# A nanobody against a BrnT family toxin

The target, a bacterial BrnT family toxin: MVLGDDLINIQGFEWDKGNLEHIEKHSVDYRECEEIFLNEPLLLSEDEAHSKIERRFQALGVTNERRLIFLAFTIRKNKIRVVSARDQNRKERKELQQGGGENYE

The starting nanobody: EVQLVESGGGLVQPGGSLRLSCAASGRTSGIFVMGWFRQAPGKGRELVASIMTNSATTYYPDSVEGRFTISRDNAKRMVYLQMNSLRAEDTAVYYCAAKGFSREDLQYAYWGQGTQVTVSS

Predicted structure:
Amino acid sequence: MVLGDDLINIQGFEWDKGNLEHIEKHSVDYRECEEIFLNEPLLLSEDEAHSKIERRFQALGVTNERRLIFLAFTIRKNKIRVVSARDQNRKERKELQQGGGENYE
Amino acid sequence: EVQLVESGGGLVQPGGSLRLSCAASGRTSGIFVMGWFRQAPGKGRELVASIMTNSATTYYPDSVEGRFTISRDNAKRMVYLQMNSLRAEDTAVYYCAAKGFSREDLQYAYWGQGTQVTVSS
């Protein structure tokens, strides 16, 4: 039974020198990471293997310029902290195509 | 529970402007993306603008980019859609929608009742 908004409080993104430098290794700009949450399709999953101490999530999404991104992130102090970002591989692109659409009634 | 109420729709001539408003109430702390959708008769809903609640990041499809501007006032729990240079094909019911983050669900889960925009000469 869902009694209301069982939402995780998200107040934005946490960017610092560490994670900015990390995503630059794959030529990903921080704005591209934020864009995938505004675009469709978007496929989200929780990484159960890494969520035992700090919740870890994975997303497959699309930037404003239509770049297909894999994103790994945690939620820390109500902010999304990107851990890794890179282009999607062939398996991930197929997964997004099959499961990434949203149904709006 | 999140409730969304749109206002500002109406009849406008081609080339004209309208400003839509969306008032959000309830437990809004978990909402991190707000969007405007439209639905023309016989068509599916189409996203026309989205904005993060705590970032300047926005999205517009090509069909409205340069003509529509989404903005927000977090203190008032308001989201706005400024529509300029309106065309007949912009005629639709416009819906405010909110995207929240629950365990494994990142979709627009909350919707207003819609406000009609009609562009007619």

The site centers on a hydrophobic patch of the toxin: helical F37 and L38, loop residues I10, F13 and L42, and strand residues L44 and I80. The toxin's N9, Q11, E34 and N64 offer hydrogen bonds around it. Numbering runs sequentially along each chain, with no antibody scheme, and mutations are always in the nanobody. Nothing here is measured; both structures and outcomes are computed predictions.

## The loops over the hydrophobic patch

We begin with S55→A + L106→I. In CDR2, S55 hydrogen-bonds to toxin E34; in CDR3, L106 rests on toxin F37, L42 and L44. The predicted effect on binding is neutral, so the starting design remains the baseline. I106 keeps all of leucine's partners, while A55 loses the hydrogen bond. That bond may be dispensable, or offset by a new one from framework R45 to the backbone of toxin Y104.

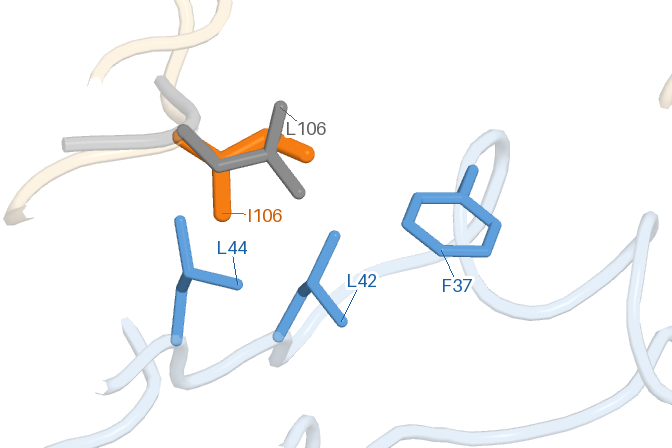
L106→I beside toxin F37, L42 and L44, with the old side chain gray, the new one orange and the target blue. In every panel, a dashed line is a polar contact in that particular model; only those that persist from model to model count as bonds in the text.

Next is Y59→E + F101→L. Y59 lies against toxin L38 and N39, while F101 pairs its backbone with toxin I8 and nestles among I8, I10, L44, F57, F73 and I75. This mutant's predicted affinity appears lower than the baseline's. No reliable pose emerges; a charge beside L38 and a smaller side chain at 101 could each weaken the hydrophobic fit.

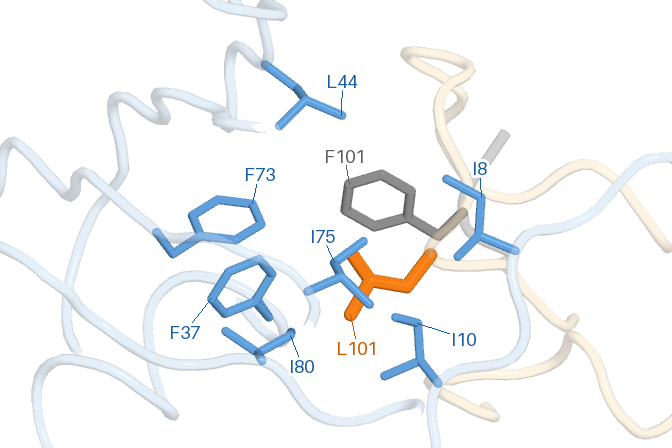
F101→L overlaid on the earlier pose, among toxin I8, I10, L44 and F73.

F32→S + F101→L repeats that leucine and replaces the CDR1 ring covering toxin I10 and F37. As a result, computed affinity decreases. The placement is uncertain, but removing both rings probably leaves the patch poorly covered.

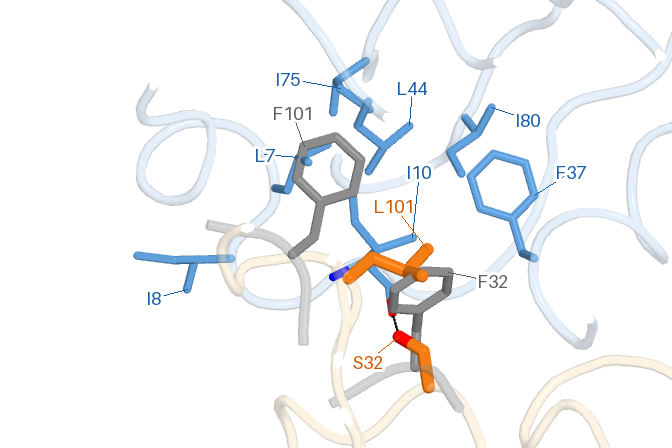
F101→L and F32→S with toxin I8, I10, F37 and L44.

S29→R + I31→M alters CDR1 where S29 grazes toxin N9 and I10, and I31 grazes toxin L7 and I10. The prediction is essentially no effect, and the baseline stays. R29 still brushes N9 and M31 brushes I10, so these side chains seem to contribute little.

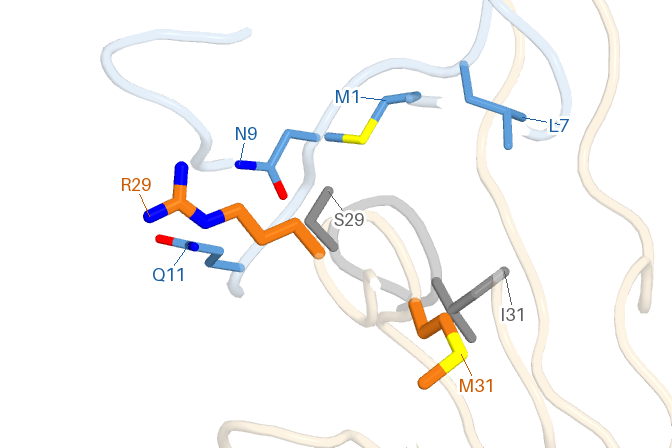
S29→R and I31→M near toxin L7, N9 and Q11.

## CDR3 and the rim of the site

In K99→V + R103→Y, the lysine hydrogen-bonds to the backbone of toxin F37, and the arginine sits near the like-charged toxin R55. Modelled affinity seems to fall below the baseline's. There is no dependable pose, but valine cannot make lysine's bond, which may outweigh any relief from repulsion.

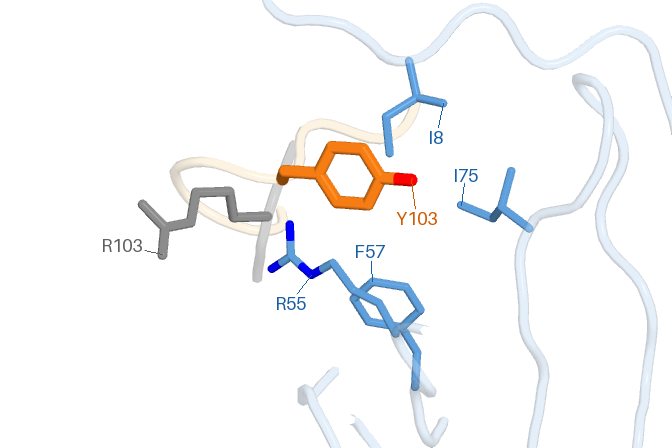
R103→Y near toxin I8, R55, F57 and I75.

R27→Y + D105→T replaces residues that only skim toxin D5 and L44, respectively. Expected affinity holds, and neither mutation is kept. Y27 finds no steady partner and T105 still skims L44, consistent with peripheral roles in this pose.

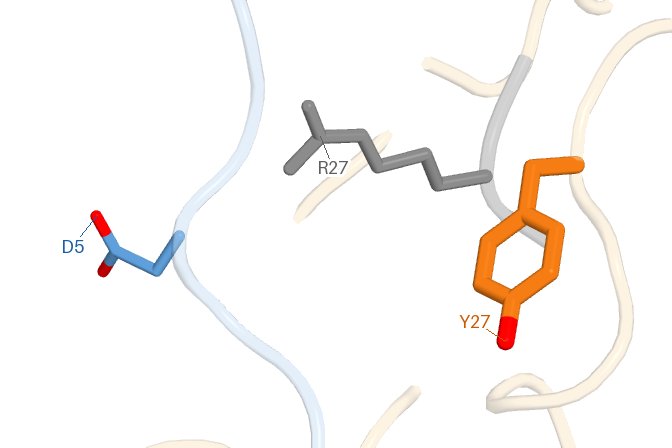
R27→Y near toxin D5.

Y59→G + G100→N takes the ring off toxin L38 and N39 and enlarges a glycine that grazes toxin L7. For binding, the pair is predicted to be unfavorable. The complex is poorly defined; lost packing at 59 or lost backbone freedom at 100 could be responsible.

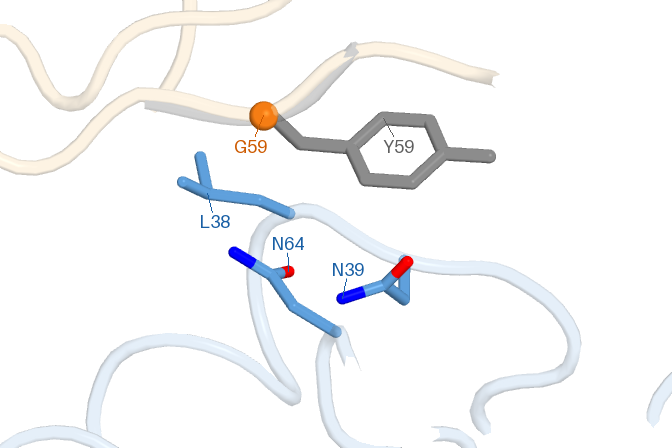
Y59→G overlaid on the earlier pose, beside toxin L38, N39 and N64.

L106→Q + Y108→G changes the leucine on toxin F37, L42 and L44 and the tyrosine against toxin Y104. Computed affinity appears lower than the baseline's. No convincing pose results. An amide probably suits that greasy surface poorly, and glycine has nothing to replace the ring with.

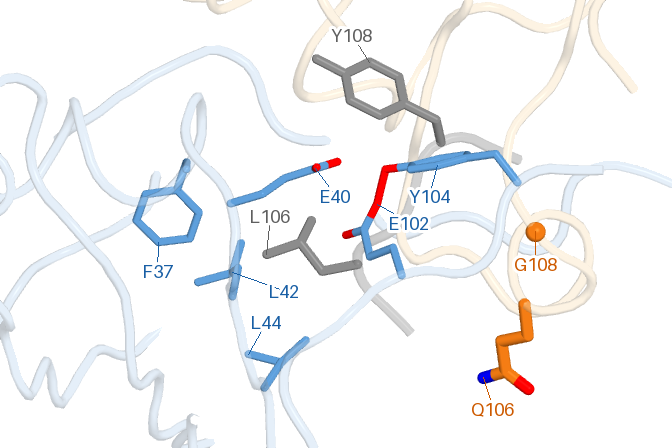
L106→Q and Y108→G overlaid on the earlier pose, with toxin F37, L42, L44 and Y104.

In S102→T + E104→G, the serine lightly touches toxin D6 and L7, and the glutamate toxin L44. Predicted affinity increases as a result, and this mutant becomes the baseline. T102 has no steady contact, and G104 brushes toxin M1, L3 and G4. The pose shifts: F32 gains toxin F13 and I80, and F101 gains toxin L7, while S50 loses its bond to the toxin's L38 backbone and Y59 leaves L38 and N39. Glycine may let the loop relax and seat F32 more deeply, although the mutations are not tested separately.

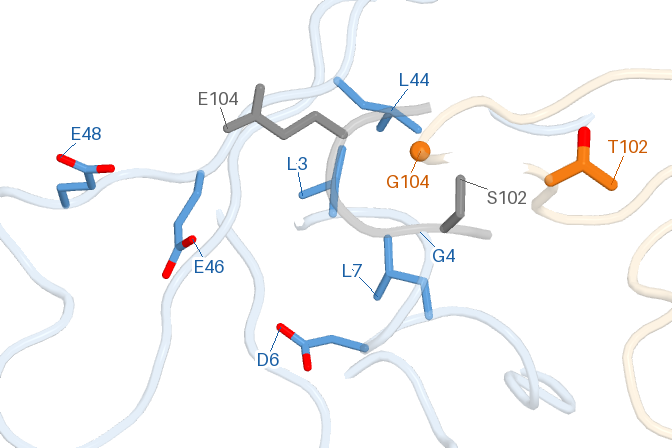
E104→G and S102→T near toxin L3, G4, D6, L7 and L44.

## The aromatic contacts and the CDR2 flank

On this baseline, G30→S + A56→P changes a glycine grazing toxin I8 and N9 and an alanine with no steady partner. The predicted effect is strongly unfavorable. No reliable pose remains, and such sparse contacts do not explain the loss; either mutation might distort its loop.

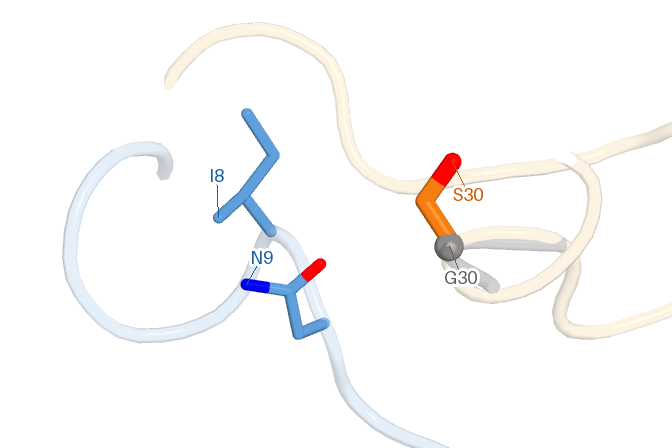
G30→S overlaid on the earlier pose, beside toxin I8 and N9.

F32→S + L106→V shrinks the ring now lying among toxin I10, F13, F37 and I80, and the leucine on toxin F37 and L42. Modelled affinity looks far lower than the baseline's. The nanobody has no settled placement, plausibly because both mutations withdraw hydrophobic cover from F37.

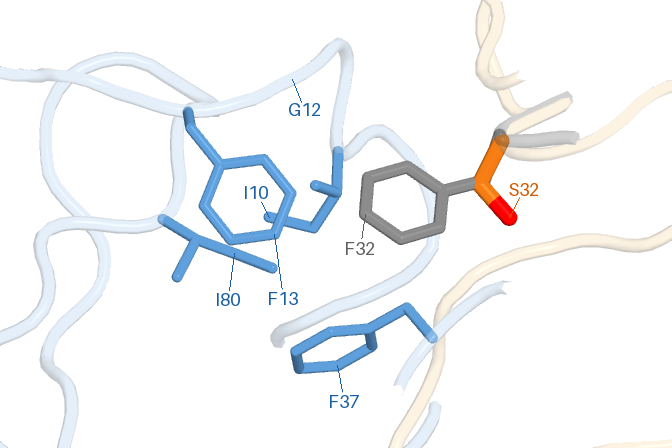
F32→S overlaid on the earlier pose, among toxin I10, F13, F37 and I80.

T57→I + Y59→F removes two hydroxyls. T57 hydrogen-bonds to toxin E34 and leans on E34, E35 and L38, while Y59 now touches toxin N64. With these mutations, computed affinity decreases. The nanobody docks differently, with I57 on toxin L3, G4 and L44, and F59 on toxin D5 and I8. The threonine's bond may help hold CDR2 in register.

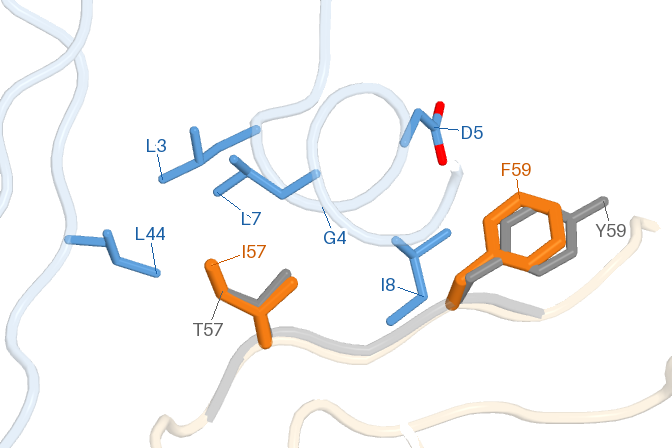
T57→I and Y59→F near toxin L3, G4, D5, I8 and L44, with the old binder overlaid on the new pose.

I51→L + L106→I swaps isomers at a position skimming toxin L38 and at the leucine on toxin F37 and L42. The prediction is unfavorable. L51 still skims L38 and I106 adds toxin L44, but the pose slips back toward the starting contacts: F32 loses toxin F13 and I80, and S50 and Y59 regain L38. Since L106→I was tolerated earlier, either I51→L or the altered CDR3 context may be responsible.

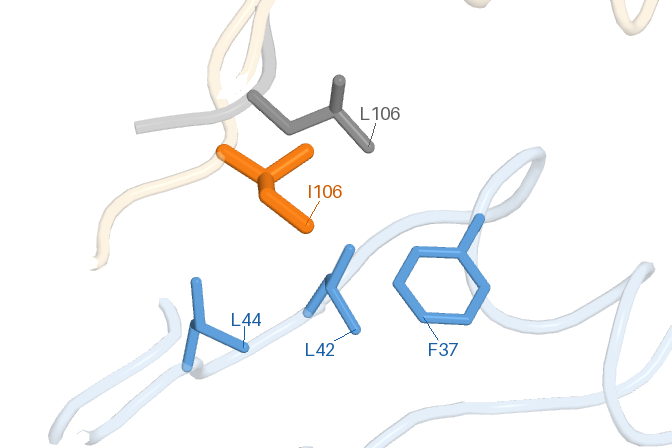
L106→I against toxin F37, L42 and L44.

In T58→D + F101→W, the threonine's backbone bonds to toxin N64, and the phenylalanine rests on toxin L7, I10 and L44. Expected affinity appears far below the baseline's. The pose shifts, yet both positions keep their partners, so contacts alone do not explain it. Tryptophan's bulk or the added charge near an acidic helix could be costly.

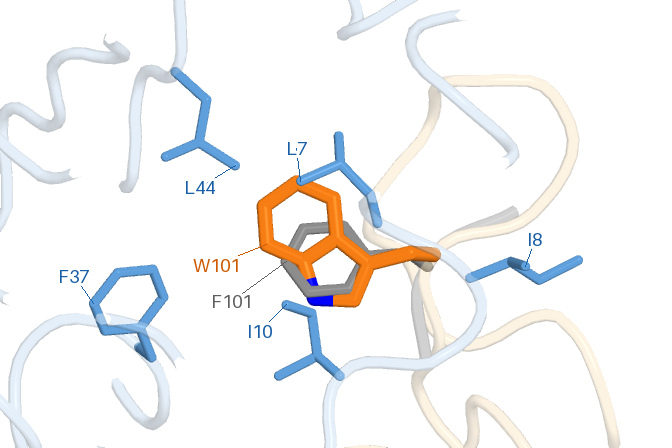
F101→W among toxin L7, I8, I10, F37 and L44.

Y59→N + R103→E replaces the ring beside toxin N64 and reverses a charge that has no steady partner. As a result, predicted affinity drops sharply. No pose is trustworthy. Every mutant lacking Y59 has fared worse, suggesting that tyrosine matters, though it never changes alone.

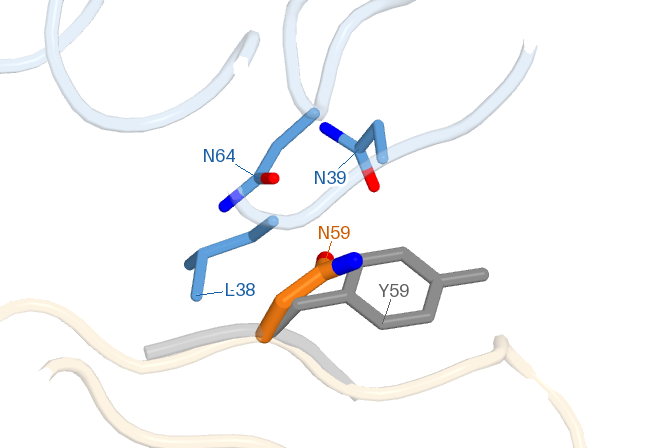
Y59→N overlaid on the earlier pose, with toxin L38, N39 and N64.

S29→L + T58→W enlarges a serine brushing toxin N9, I10 and Q11 and the threonine bonded through its backbone to toxin N64. The computed effect is unfavorable. L29 settles against N9 and W58 keeps the bond, while T57 loses its packing against toxin E34. Other contacts are gained, so the cause is unclear; hydrophobic bulk may be a poor match for this polar rim.

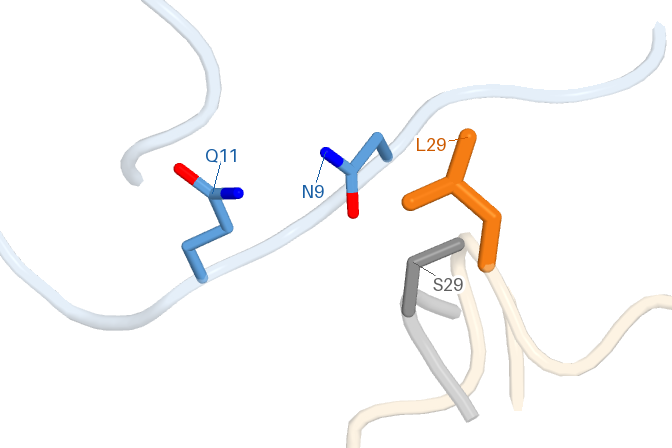
S29→L beside toxin N9 and Q11.

## Around toxin Q11, F37 and L38

M52→P + D105→G changes a methionine lying on toxin F13 and L38 and an aspartate without a steady contact. Modelled affinity appears far higher, and this mutant becomes the baseline. P52 keeps methionine's partners, and G105 remains free. As the pose shifts, the backbones of T28 and I31 bond to toxin Q11, which N54 no longer leans on, and Y59 replaces T57 against toxin L38. A stiffer CDR2, a more pliable CDR3 or both may allow this fit.

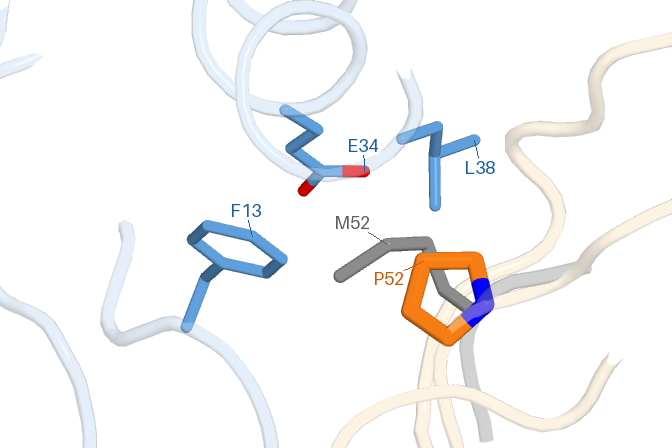
M52→P beside toxin F13, E34 and L38.

In T28→Y + K99→M, the threonine's backbone bonds to toxin Q11, and the lysine bonds to the backbone of toxin F37. Predicted affinity falls steeply as a result. Y28 keeps its bond, but M99 merely grazes F37; I31 also loses toxin Q11, and L106 loses toxin F37. As with valine at 99, the missing amino group is a likely cause, though it is not isolated.

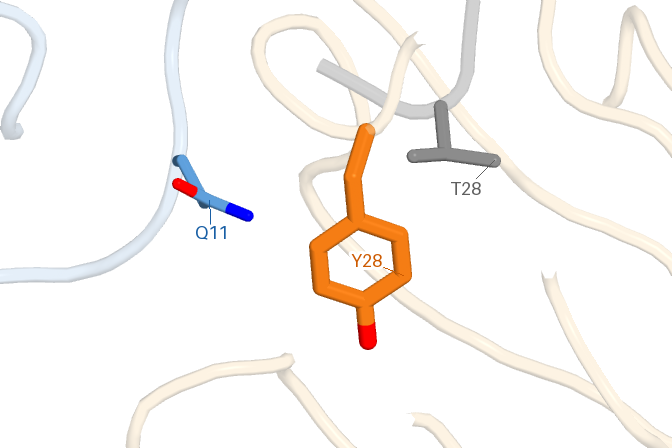
T28→Y beside toxin Q11.

Y59→G + L106→Q replaces the ring on toxin L38 and N39 and the leucine on toxin F37 and L44. The computed effect is strongly unfavorable. No stable placement is found, probably because both edges of the patch lose nonpolar cover.

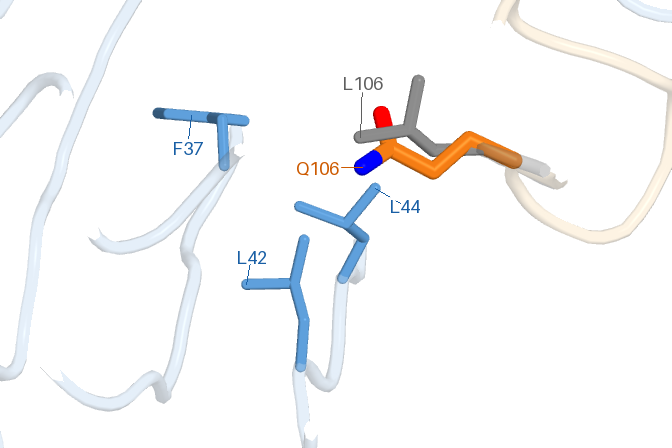
L106→Q overlaid on the earlier pose, against toxin F37, L42 and L44.

## The whole interface

The best design carries M52→P + S102→T + E104→G + D105→G and is predicted to bind far better than the start: EVQLVESGGGLVQPGGSLRLSCAASGRTSGIFVMGWFRQAPGKGRELVASIPTNSATTYYPDSVEGRFTISRDNAKRMVYLQMNSLRAEDTAVYYCAAKGFTRGGLQYAYWGQGTQVTVSS

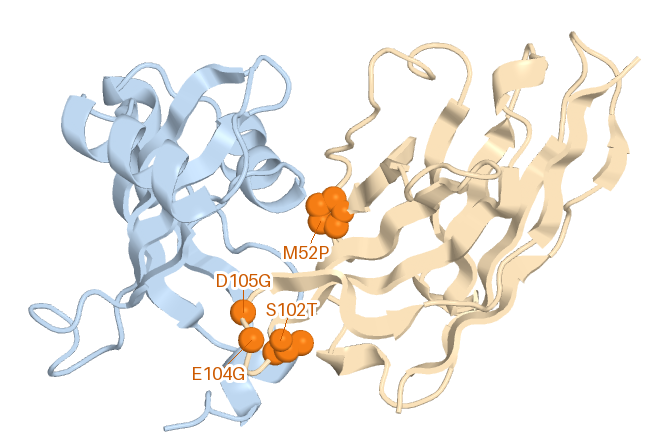
The final complex, with the toxin pale blue, the nanobody pale orange and side chains that differ from the start as orange spheres.

The predictions favor hydrophobic cover over the toxin's central patch: phenylalanine at binder position 32 against toxin I10, F13, F37 and I80, another at 101 on I10, and leucine at 106 on F37 and L44. Binder V33, P52 and Y59 surround toxin L38.

Around that core they favor hydrogen bonds, from binder K99 to the toxin's F37 backbone and from binder T57 to toxin E34. The binder's backbone supplies others, at 28 and 31 to toxin Q11 and at 58 to toxin N64. Binder R27 and S29 also bond to toxin N9 in the final pose, although both were replaceable in the starting one.

Both predicted gains include an acidic CDR3 residue becoming glycine, with a shift in pose that preserves the core. Because mutations always come in pairs, individual preferences remain inferences. With that caveat, the predictions argue against shrinking the aromatic side chains, putting a polar residue at 106, removing the amino group at 99, or adding bulk or charge at 58.